The target was the META domain-containing protein from Parapedobacter tibetensis.

Target sequence: MIPFLLQIAGETQENSPVYIRFDKAKGSVNGFSGCNRFFGNFHNQDDYIKFNQLASTRMACAEAHKNKLEQEFLAILRDELLRFDVADQTLNIYKDDKLLLMFGLGPLEAL

Starting nanobody, numbered sequentially along the chain: EVQLQESGGGLVQAGGSLRLSCAASGRTYEIEFIGWFRQAPGKEREFVAEINLVVGVTYYADSVKGRFTISRDNAKNTVYLQMNSLKPEDTAVYYCAAAEFGSADFGYWGQGTQVTVSS

Predicted complex (target, then binder):
């Protein structure tokens, strides 16, 4: 089951190719930020989550707006003080009580 | 463990077409990307095309854009490379390769299939 990005900074993402995967046993994270693969580690305690050592591949998107979205997405993940929750089959990432990322668990709609 | 088997290579005249297949078996649920690489005699192996198996996004080397198309059939765990408008410089051994989630590198490789384009 792979969470796909549904919202970033309040903006709905229709059919986004952006996804994130967690490996809780290894404390690692990986995914696809639209044009590039990314990899790193994560740690969560209570309702806080932090991503560390995020790296990505260096392919350029053909469309400039996708490059900007990718940079914004990765910048949010690199923030020092993120909170998260899981609600109604979504994974939600917050900064200062502001919803910055929403990922959906929607495997049945992946056509 | 993932195993990859290429097929579809052969001899074709310039301007012709071939379709290569890459059949993946084993723990295929761990694979994020499948790609095609090629190596001509005396040359280094070069990237040809790749496909993200999760979302279907594709990438091509400049030398093949517009002529080659990578696609997939998830029901059979097979990826294809449709090669059109073939040129003698496309002559090479073509390798299928797979990358696991969380890896920057293609860690699994097939044995290769020969493509020869005669003038």
């Amino acid at each position: 089951m792979i969470p796909f990005l549904l919202q970033i900074a309040g903006e709905t993402q229709e059919n986004s190719p952006v996804y994130i995967r967690f490996d809780k046993a290894k404390g690692s994270v990986n995914g696809f930020s639209g044009c590039n693969r990314f990899f790193g580690n994560f740690h969560n305690q209570d309702d806080y989550i932090k991503f560390n050592q995020l790296a990505s591949t260096r392919m350029a998107c053909a469309e400039a707006h996708k490059n900007k979205l990718e940079q914004e997405f990765l910048a949010i993940l690199r923030d020092e003080l993120l909170r998260f929750d899981v609600a109604d089959q979504t994974l939600n990432i917050y900064k200062d009580d502001k919803l910055l990322l929403m990922f959906g668990l929607g495997p049945l709609e992946a056509l | 463990e993932v195993q990859l088997q290429e097929s579809g290579g052969g001899l074709v005249q310039a301007g012709g077409s071939l379709r290569l297949s890459c059949a993946a078996s084993g723990r295929t649920y761990e694979i994020e990307f499948i790609g095609w690489f090629r190596q001509a005699p005396g040359k280094e192996r070069e990237f040809v095309a790749e496909i993200n198996l999760v979302v279907g996004v594709t990438y091509y080397a400049d030398s093949v854009k517009g002529r080659f198309t990578i696609s997939r059939d998830n029901a059979k765990n097979t990826v294809y490379l449709q090669m059109n408008s073939l040129k003698p410089e496309d002559t090479a051994v073509y390798y299928c390769a797979a990358a696991e989630f969380g890896s920057a590198d293609f860690g699994y490789w097939g044995q290769g299939t020969q493509v020869t384009v005669s003038s």

All structures and outcomes below were computed by modelling the complex, and none was measured.

## Trial 1: E32S

Glu32, in the binder's CDR1, hydrogen-bonded to target Tyr19 and lay against both that ring and Arg37. Its replacement by serine was predicted to be deleterious. The variant could not be placed reliably on the target, perhaps because serine was too short to reach Tyr19 and offered no charge to complement Arg37.

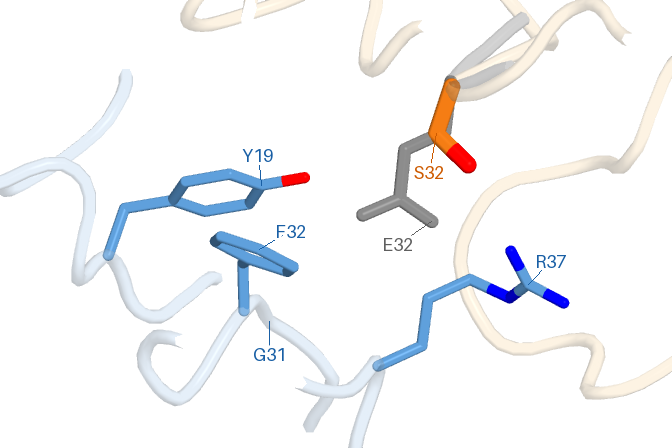
E32S is shown with target Tyr19, Phe32 and Arg37, the old side chain in gray, the new one in orange and the target in blue. Dashes in these pictures mark polar contacts in a single prediction; the description keeps to bonds found in a majority of the models.

## Trial 2: G102L

Gly102 in CDR3, which only grazed target Asn30 and Phe39, was changed to leucine. The variant ranked lower than the baseline, still the starting design. Its binding position was uncertain, but a bulky side chain may have crowded the loop.

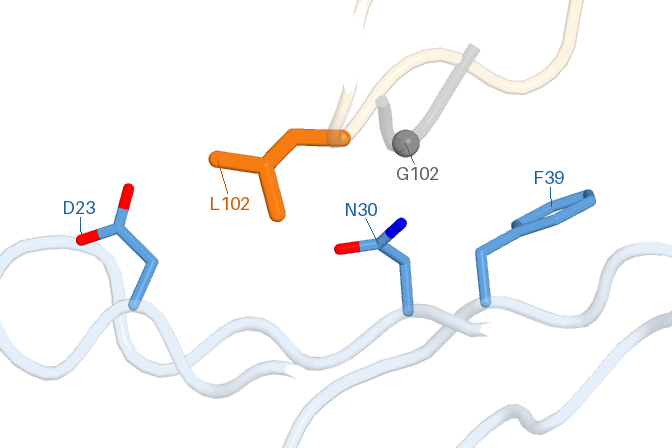
G102L is shown with target Asp23, Asn30 and Phe39.

## Trial 3: G102Y

The same glycine, at the edge of target Asn30 and Phe39, next became tyrosine. This too came out behind in the prediction, without a dependable pose. The shared result for aliphatic and aromatic residues suggested that the loop needed glycine's small size or backbone freedom.

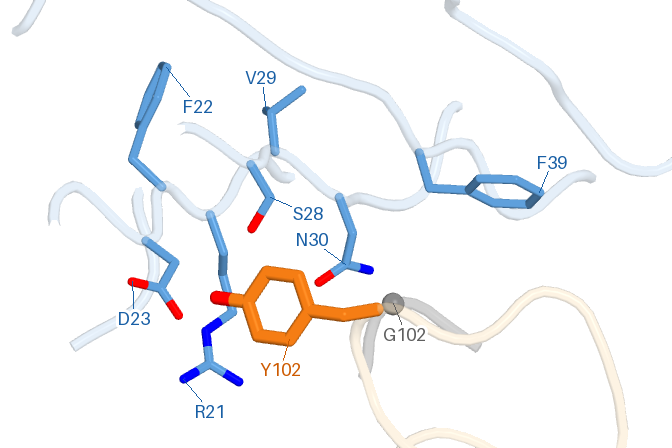
G102Y is shown with target Arg21, Asp23, Asn30 and Phe39.

## Trial 4: S103D and A104L

Ser103 and Ala104 in CDR3 both formed backbone hydrogen bonds to target Arg37, and the alanine also touched Phe39. Together, S103D and A104L were predicted to stabilize the complex greatly, and the variant became the baseline.

Both backbone bonds survived. Leu104 reached target Arg37, Phe38, Ala55, Ser56 and Thr57, while binder Glu32 lost its packing with Arg37. Leucine plausibly filled space that alanine had left empty, and aspartate may have suited the nearby positive charge, but this trial could not divide the credit.

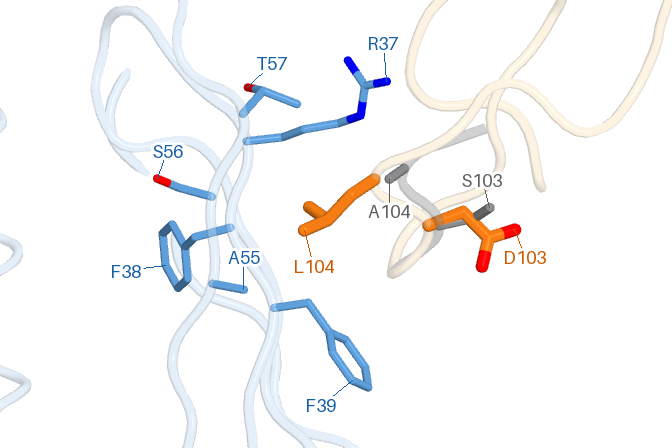
S103D and A104L are shown with target Arg37, Phe38, Phe39 and Ala55 to Thr57.

## Trial 5: L104N

Leu104, seated among target Arg37, Phe38 and Ala55 to Thr57, was exchanged for asparagine. The substitution was predicted to be strongly deleterious, and no trustworthy complex emerged. Asparagine resembles leucine in outline, but burying its amide is costly without hydrogen-bond partners, so the site probably favored a nonpolar group.

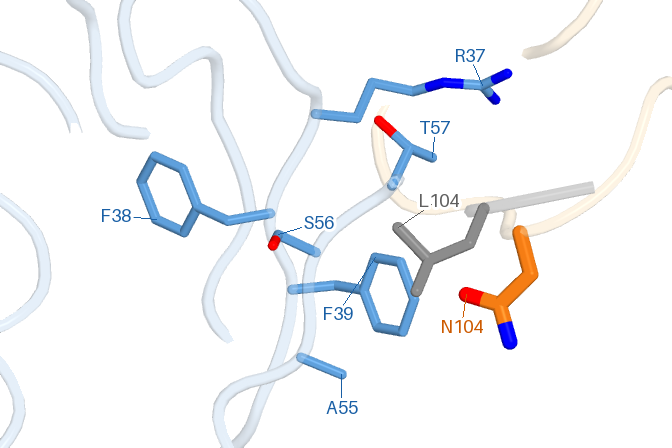
L104N is shown with target Arg37, Phe38 and Ala55 to Thr57.

## Trial 6: F33M

In CDR1, Phe33 rested against target Phe32 and Arg37. With methionine in its place, the design ranked higher and was carried forward. Met33 touched only Arg37, and binder Glu32 regained its packing with that arginine. A flexible side chain may have accommodated Arg37 better than a rigid ring did.

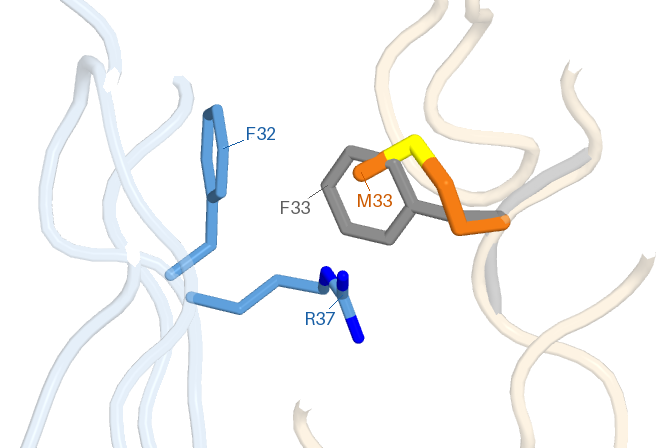
F33M is shown with target Phe32 and Arg37.

## Trial 7: E50L

Glu50 in CDR2, in marginal contact with target Met59, was replaced by leucine. The change was predicted to destabilize the complex. Leu50 made no persistent target contact. Binder Glu32 gained a salt bridge and Glu100 a backbone hydrogen bond to target Arg37, but Leu104 lost its hold on Arg37 and Phe38. Disturbing that leucine probably cost more than the new polar contacts returned.

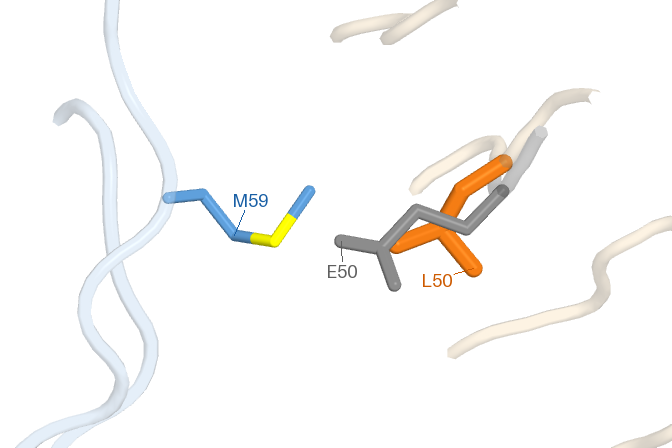
E50L is shown with target Met59.

## Trial 8: L53V

Leu53 in CDR2 had no lasting contact with the target. Shortening it to valine was nevertheless predicted to be deleterious. Val53 brushed target Leu111 and binder Phe101 gained contact with Tyr19, but binder Val54 lost target Phe4. Leu53 may therefore have helped position its neighbor.

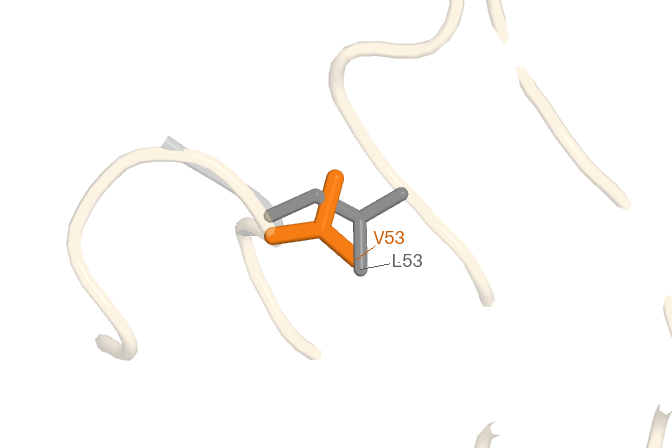
L53V is shown with no target residue near enough to draw.

## Trial 9: V54F and V55I

In CDR2, Val54 touched target Ile2, Phe4 and Tyr19, and Val55 touched Phe4, Pro17, Tyr19 and Phe32. Enlarging them to phenylalanine and isoleucine, respectively, left the design far behind in the prediction. All those contacts remained, and Phe54 added target Leu108, so the contacts did not explain the result. Crowding was possible, but neither substitution could be blamed alone.

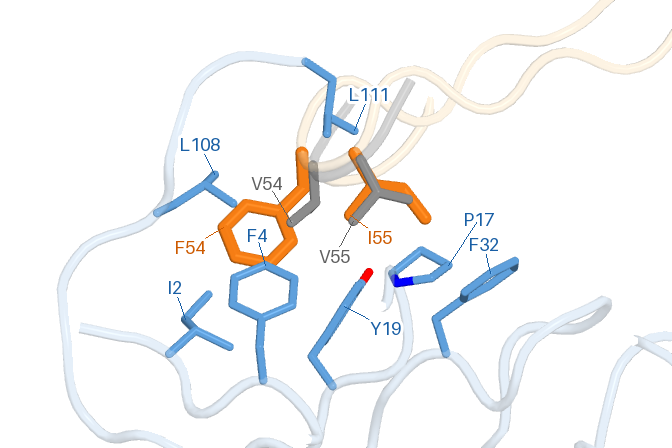
V54F and V55I are shown with target Ile2, Phe4, Pro17, Tyr19, Phe32 and Leu108.

## Trial 10: Y59G

Binder Tyr59 in CDR2 lay against target Met59, and glycine removed its side chain entirely. The substitution was predicted to be beneficial and joined the baseline. Gly59 scarcely reached the methionine, but binder Glu50 now packed against it, while binder Asn52 gained target Phe32 and binder Val57 gained Pro17. Losing the ring apparently let the rest of CDR2 settle closer.

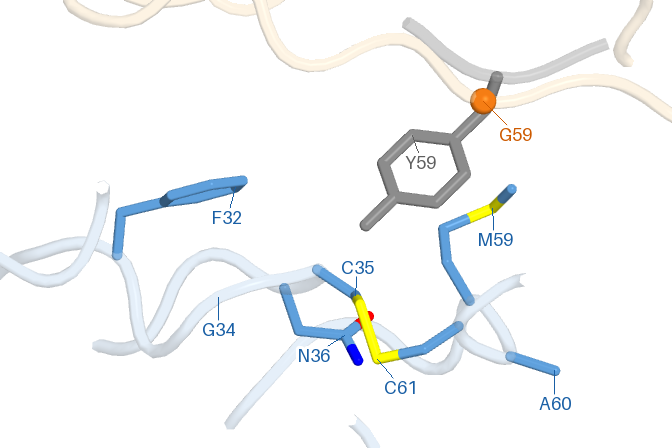
Y59G is shown with target Phe32, Cys35 and Met59.

## Trial 11: V54G and G102R

Val54, on target Ile2, Phe4 and Tyr19, became glycine, while Gly102, skimming Asn30 and Phe39, became arginine. The pair ranked much lower, and the model found no reliable binding position. Either could have been responsible, since one removed hydrophobic packing and the other added bulk where leucine and tyrosine had already fared poorly.

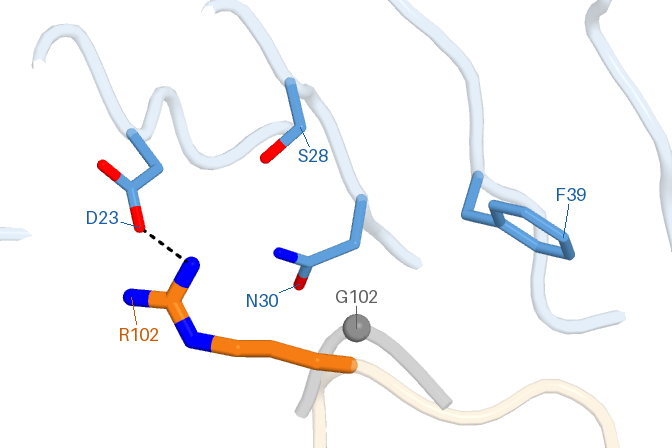
G102R is shown with target Asp23, Ser28, Asn30 and Phe39.

## Trial 12: F106Q

Phe106 in CDR3 made only glancing contact with target Arg37. Glutamine here was predicted to destabilize the complex severely, leaving the pose uncertain. So slight a contact could hardly explain this, and the ring may instead have supported the shape of CDR3.

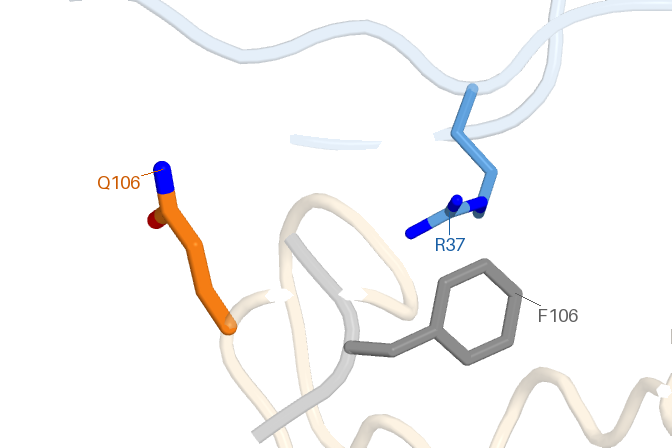
F106Q is shown with target Arg37, the variant laid onto the baseline's pose.

## Trial 13: N52V

Asn52 in CDR2 hydrogen-bonded to target Tyr19 and touched Phe32. The valine variant came out far behind in the prediction. Val52 contacted both rings but could not form the hydrogen bond. That loss was the likely cause, and neither a new salt bridge from binder Glu32 to Arg37 nor contact between binder Phe101 and Tyr19 compensated.

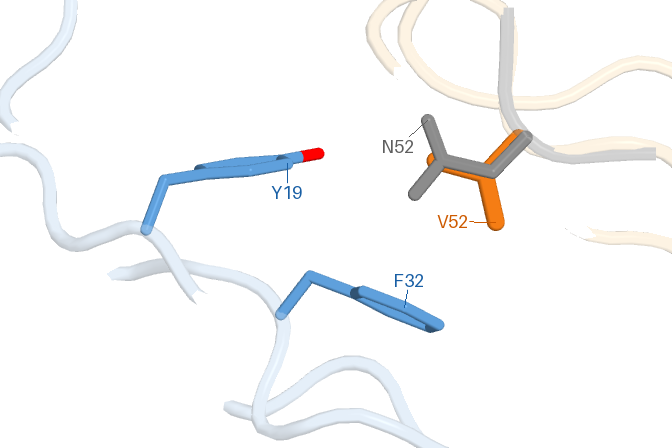
N52V is shown with target Tyr19 and Phe32.

## Trial 14: E50F

Glu50, by now resting on target Met59, was changed to phenylalanine. The design ranked far below the baseline. Phe50 still touched Met59, so the contacts gave no explanation. Together with E50L, the result hinted that glutamate's polarity or charge mattered here.

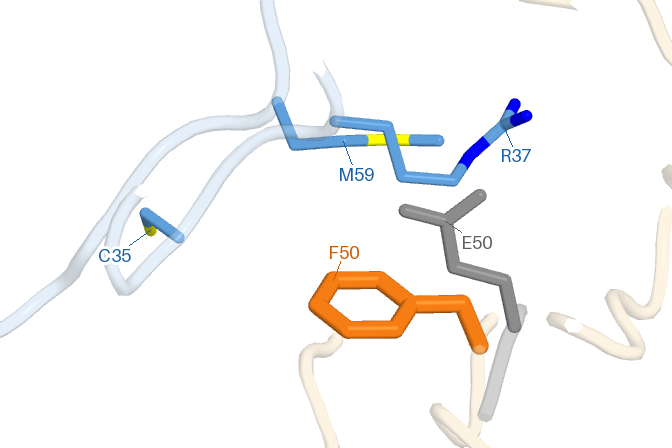
E50F is shown with target Cys35, Arg37 and Met59.

## Trial 15: V55R

Binder Val55 sat among target Phe4, Pro17, Tyr19 and Phe32. Substituting arginine was predicted to be neutral, and the baseline kept valine. Arg55 retained Phe4 and Pro17 and traded the other contacts for a hydrogen bond to the backbone of target Ser16, while binder Phe101 picked up Tyr19. The gains and losses seemed to balance.

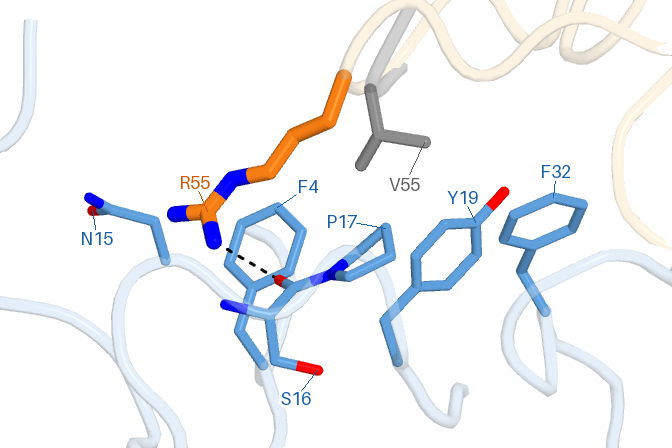
V55R is shown with target Phe4, Ser16, Pro17, Tyr19 and Phe32.

## Trial 16: L104V

Leu104, which at this stage contacted target Arg37 to Phe39 and Ala55 to Thr57, was shortened to valine. This was predicted to be highly deleterious. Val104 kept the backbone bond to Arg37 but packed only against Phe39, as alanine had. Hydrophobicity alone was apparently insufficient without leucine's reach.

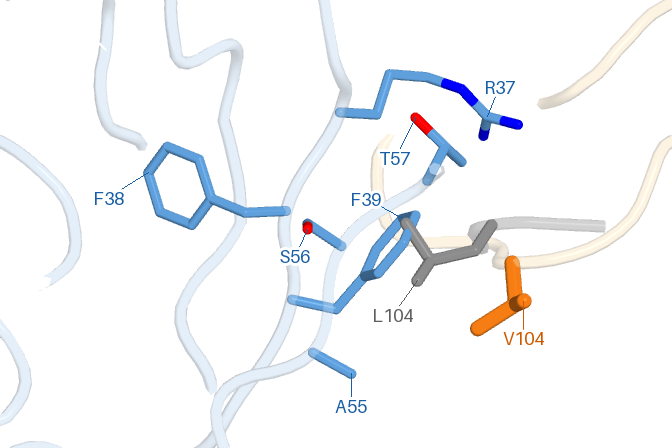
L104V is shown with target Arg37 to Phe39 and Ala55 to Thr57.

## Trial 17: A99V

Ala99 in CDR3, just within reach of target Arg37, was enlarged to valine. The variant ranked much lower. Val99 packed against Arg37, but Leu104 lost its packing with target Arg37, Phe38 and Ala55. The added bulk probably displaced the more valuable leucine.

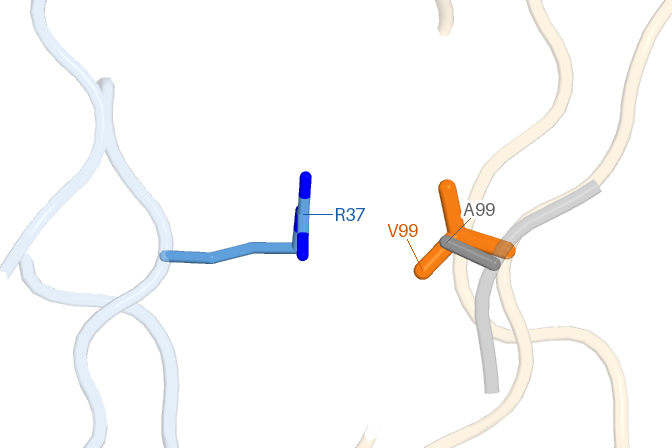
A99V is shown with target Arg37.

## Trial 18: N52P

Asn52, bonded to target Tyr19 and adjoining Phe32, was next replaced by proline. The prediction put this variant far behind and gave it no credible pose. Like valine, proline lacked a side-chain hydrogen-bonding group, and its ring may also have distorted CDR2.

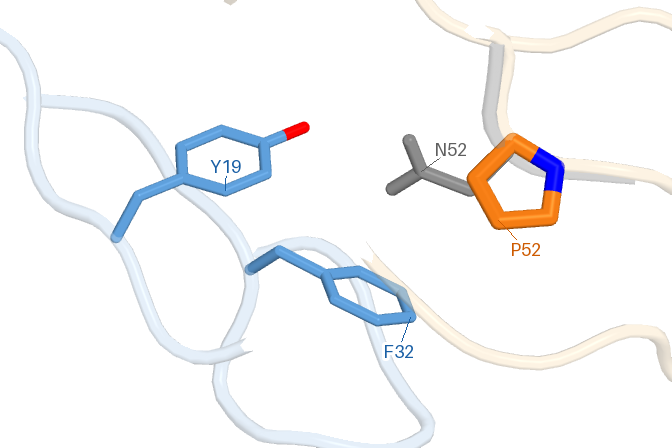
N52P is shown with target Tyr19 and Phe32, the variant laid onto the baseline's pose.

## Trial 19: F101L and L104I

In CDR3, Phe101 lay against target Arg21, and Leu104 occupied the site between Arg37 to Phe39 and Ala55 to Thr57. Combining F101L with L104I was predicted to destabilize the complex greatly. Leu101 still touched Arg21, but Ile104 kept only the backbone bond to Arg37 and contact with Phe39, and binder Glu50 lost Met59. Isoleucine's resemblance to valine suggested that branching next to the backbone fitted poorly, although F101L may have contributed.

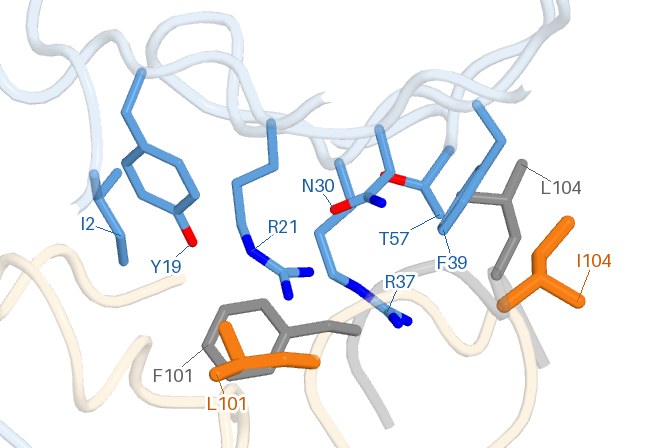
F101L and L104I are shown with target Arg21, Arg37, Phe39 and Thr57.

## The resulting design

The best design was the baseline from trial 10, carrying F33M, Y59G, S103D and A104L. It ranked far higher than the starting nanobody, and its interface was predicted with confidence.

Final sequence: EVQLQESGGGLVQAGGSLRLSCAASGRTYEIEMIGWFRQAPGKEREFVAEINLVVGVTGYADSVKGRFTISRDNAKNTVYLQMNSLKPEDTAVYYCAAAEFGDLDFGYWGQGTQVTVSS

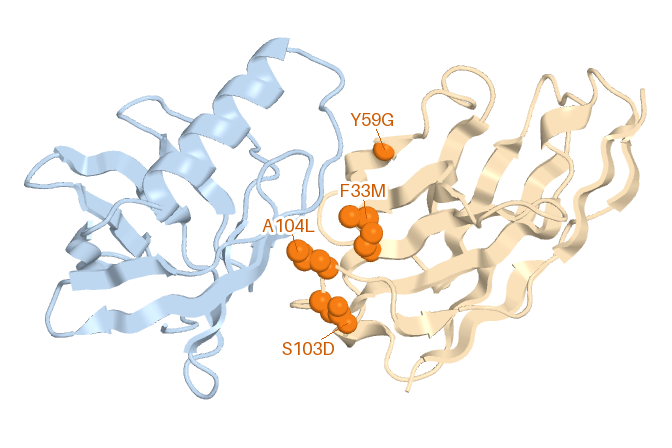
The final complex is shown with the target in pale blue, the binder in pale orange and the side chains that differ from the start as orange spheres.

## What the predictions favored

Around target Arg37, the predictions favored backbone hydrogen bonds from binder positions 103 and 104, with leucine at 104 extending toward Phe38 and Ala55 to Thr57. Asparagine and valine there ranked far lower, as did isoleucine in a pair. Methionine suited position 33, whereas the separate value of Asp103 remained unknown.

At target Tyr19, they favored hydrogen bonds from binder Glu32 and Asn52. Binder valines 54, 55 and 57 covered the surrounding hydrophobic patch of Ile2, Phe4, Pro17 and Phe32, with arginine tolerated at 55. Near target Met59, glycine was preferred at binder position 59 and glutamate at 50.

The changes to avoid were added bulk at binder positions 99 and 102, or at 54 and 55 together, hydrophobic replacements for Glu50 or Asn52, and loss of the likely supporting residues Leu53 and Phe106. New contacts did not pay off in the predictions when they came at the expense of Leu104's packing or Asn52's hydrogen bond.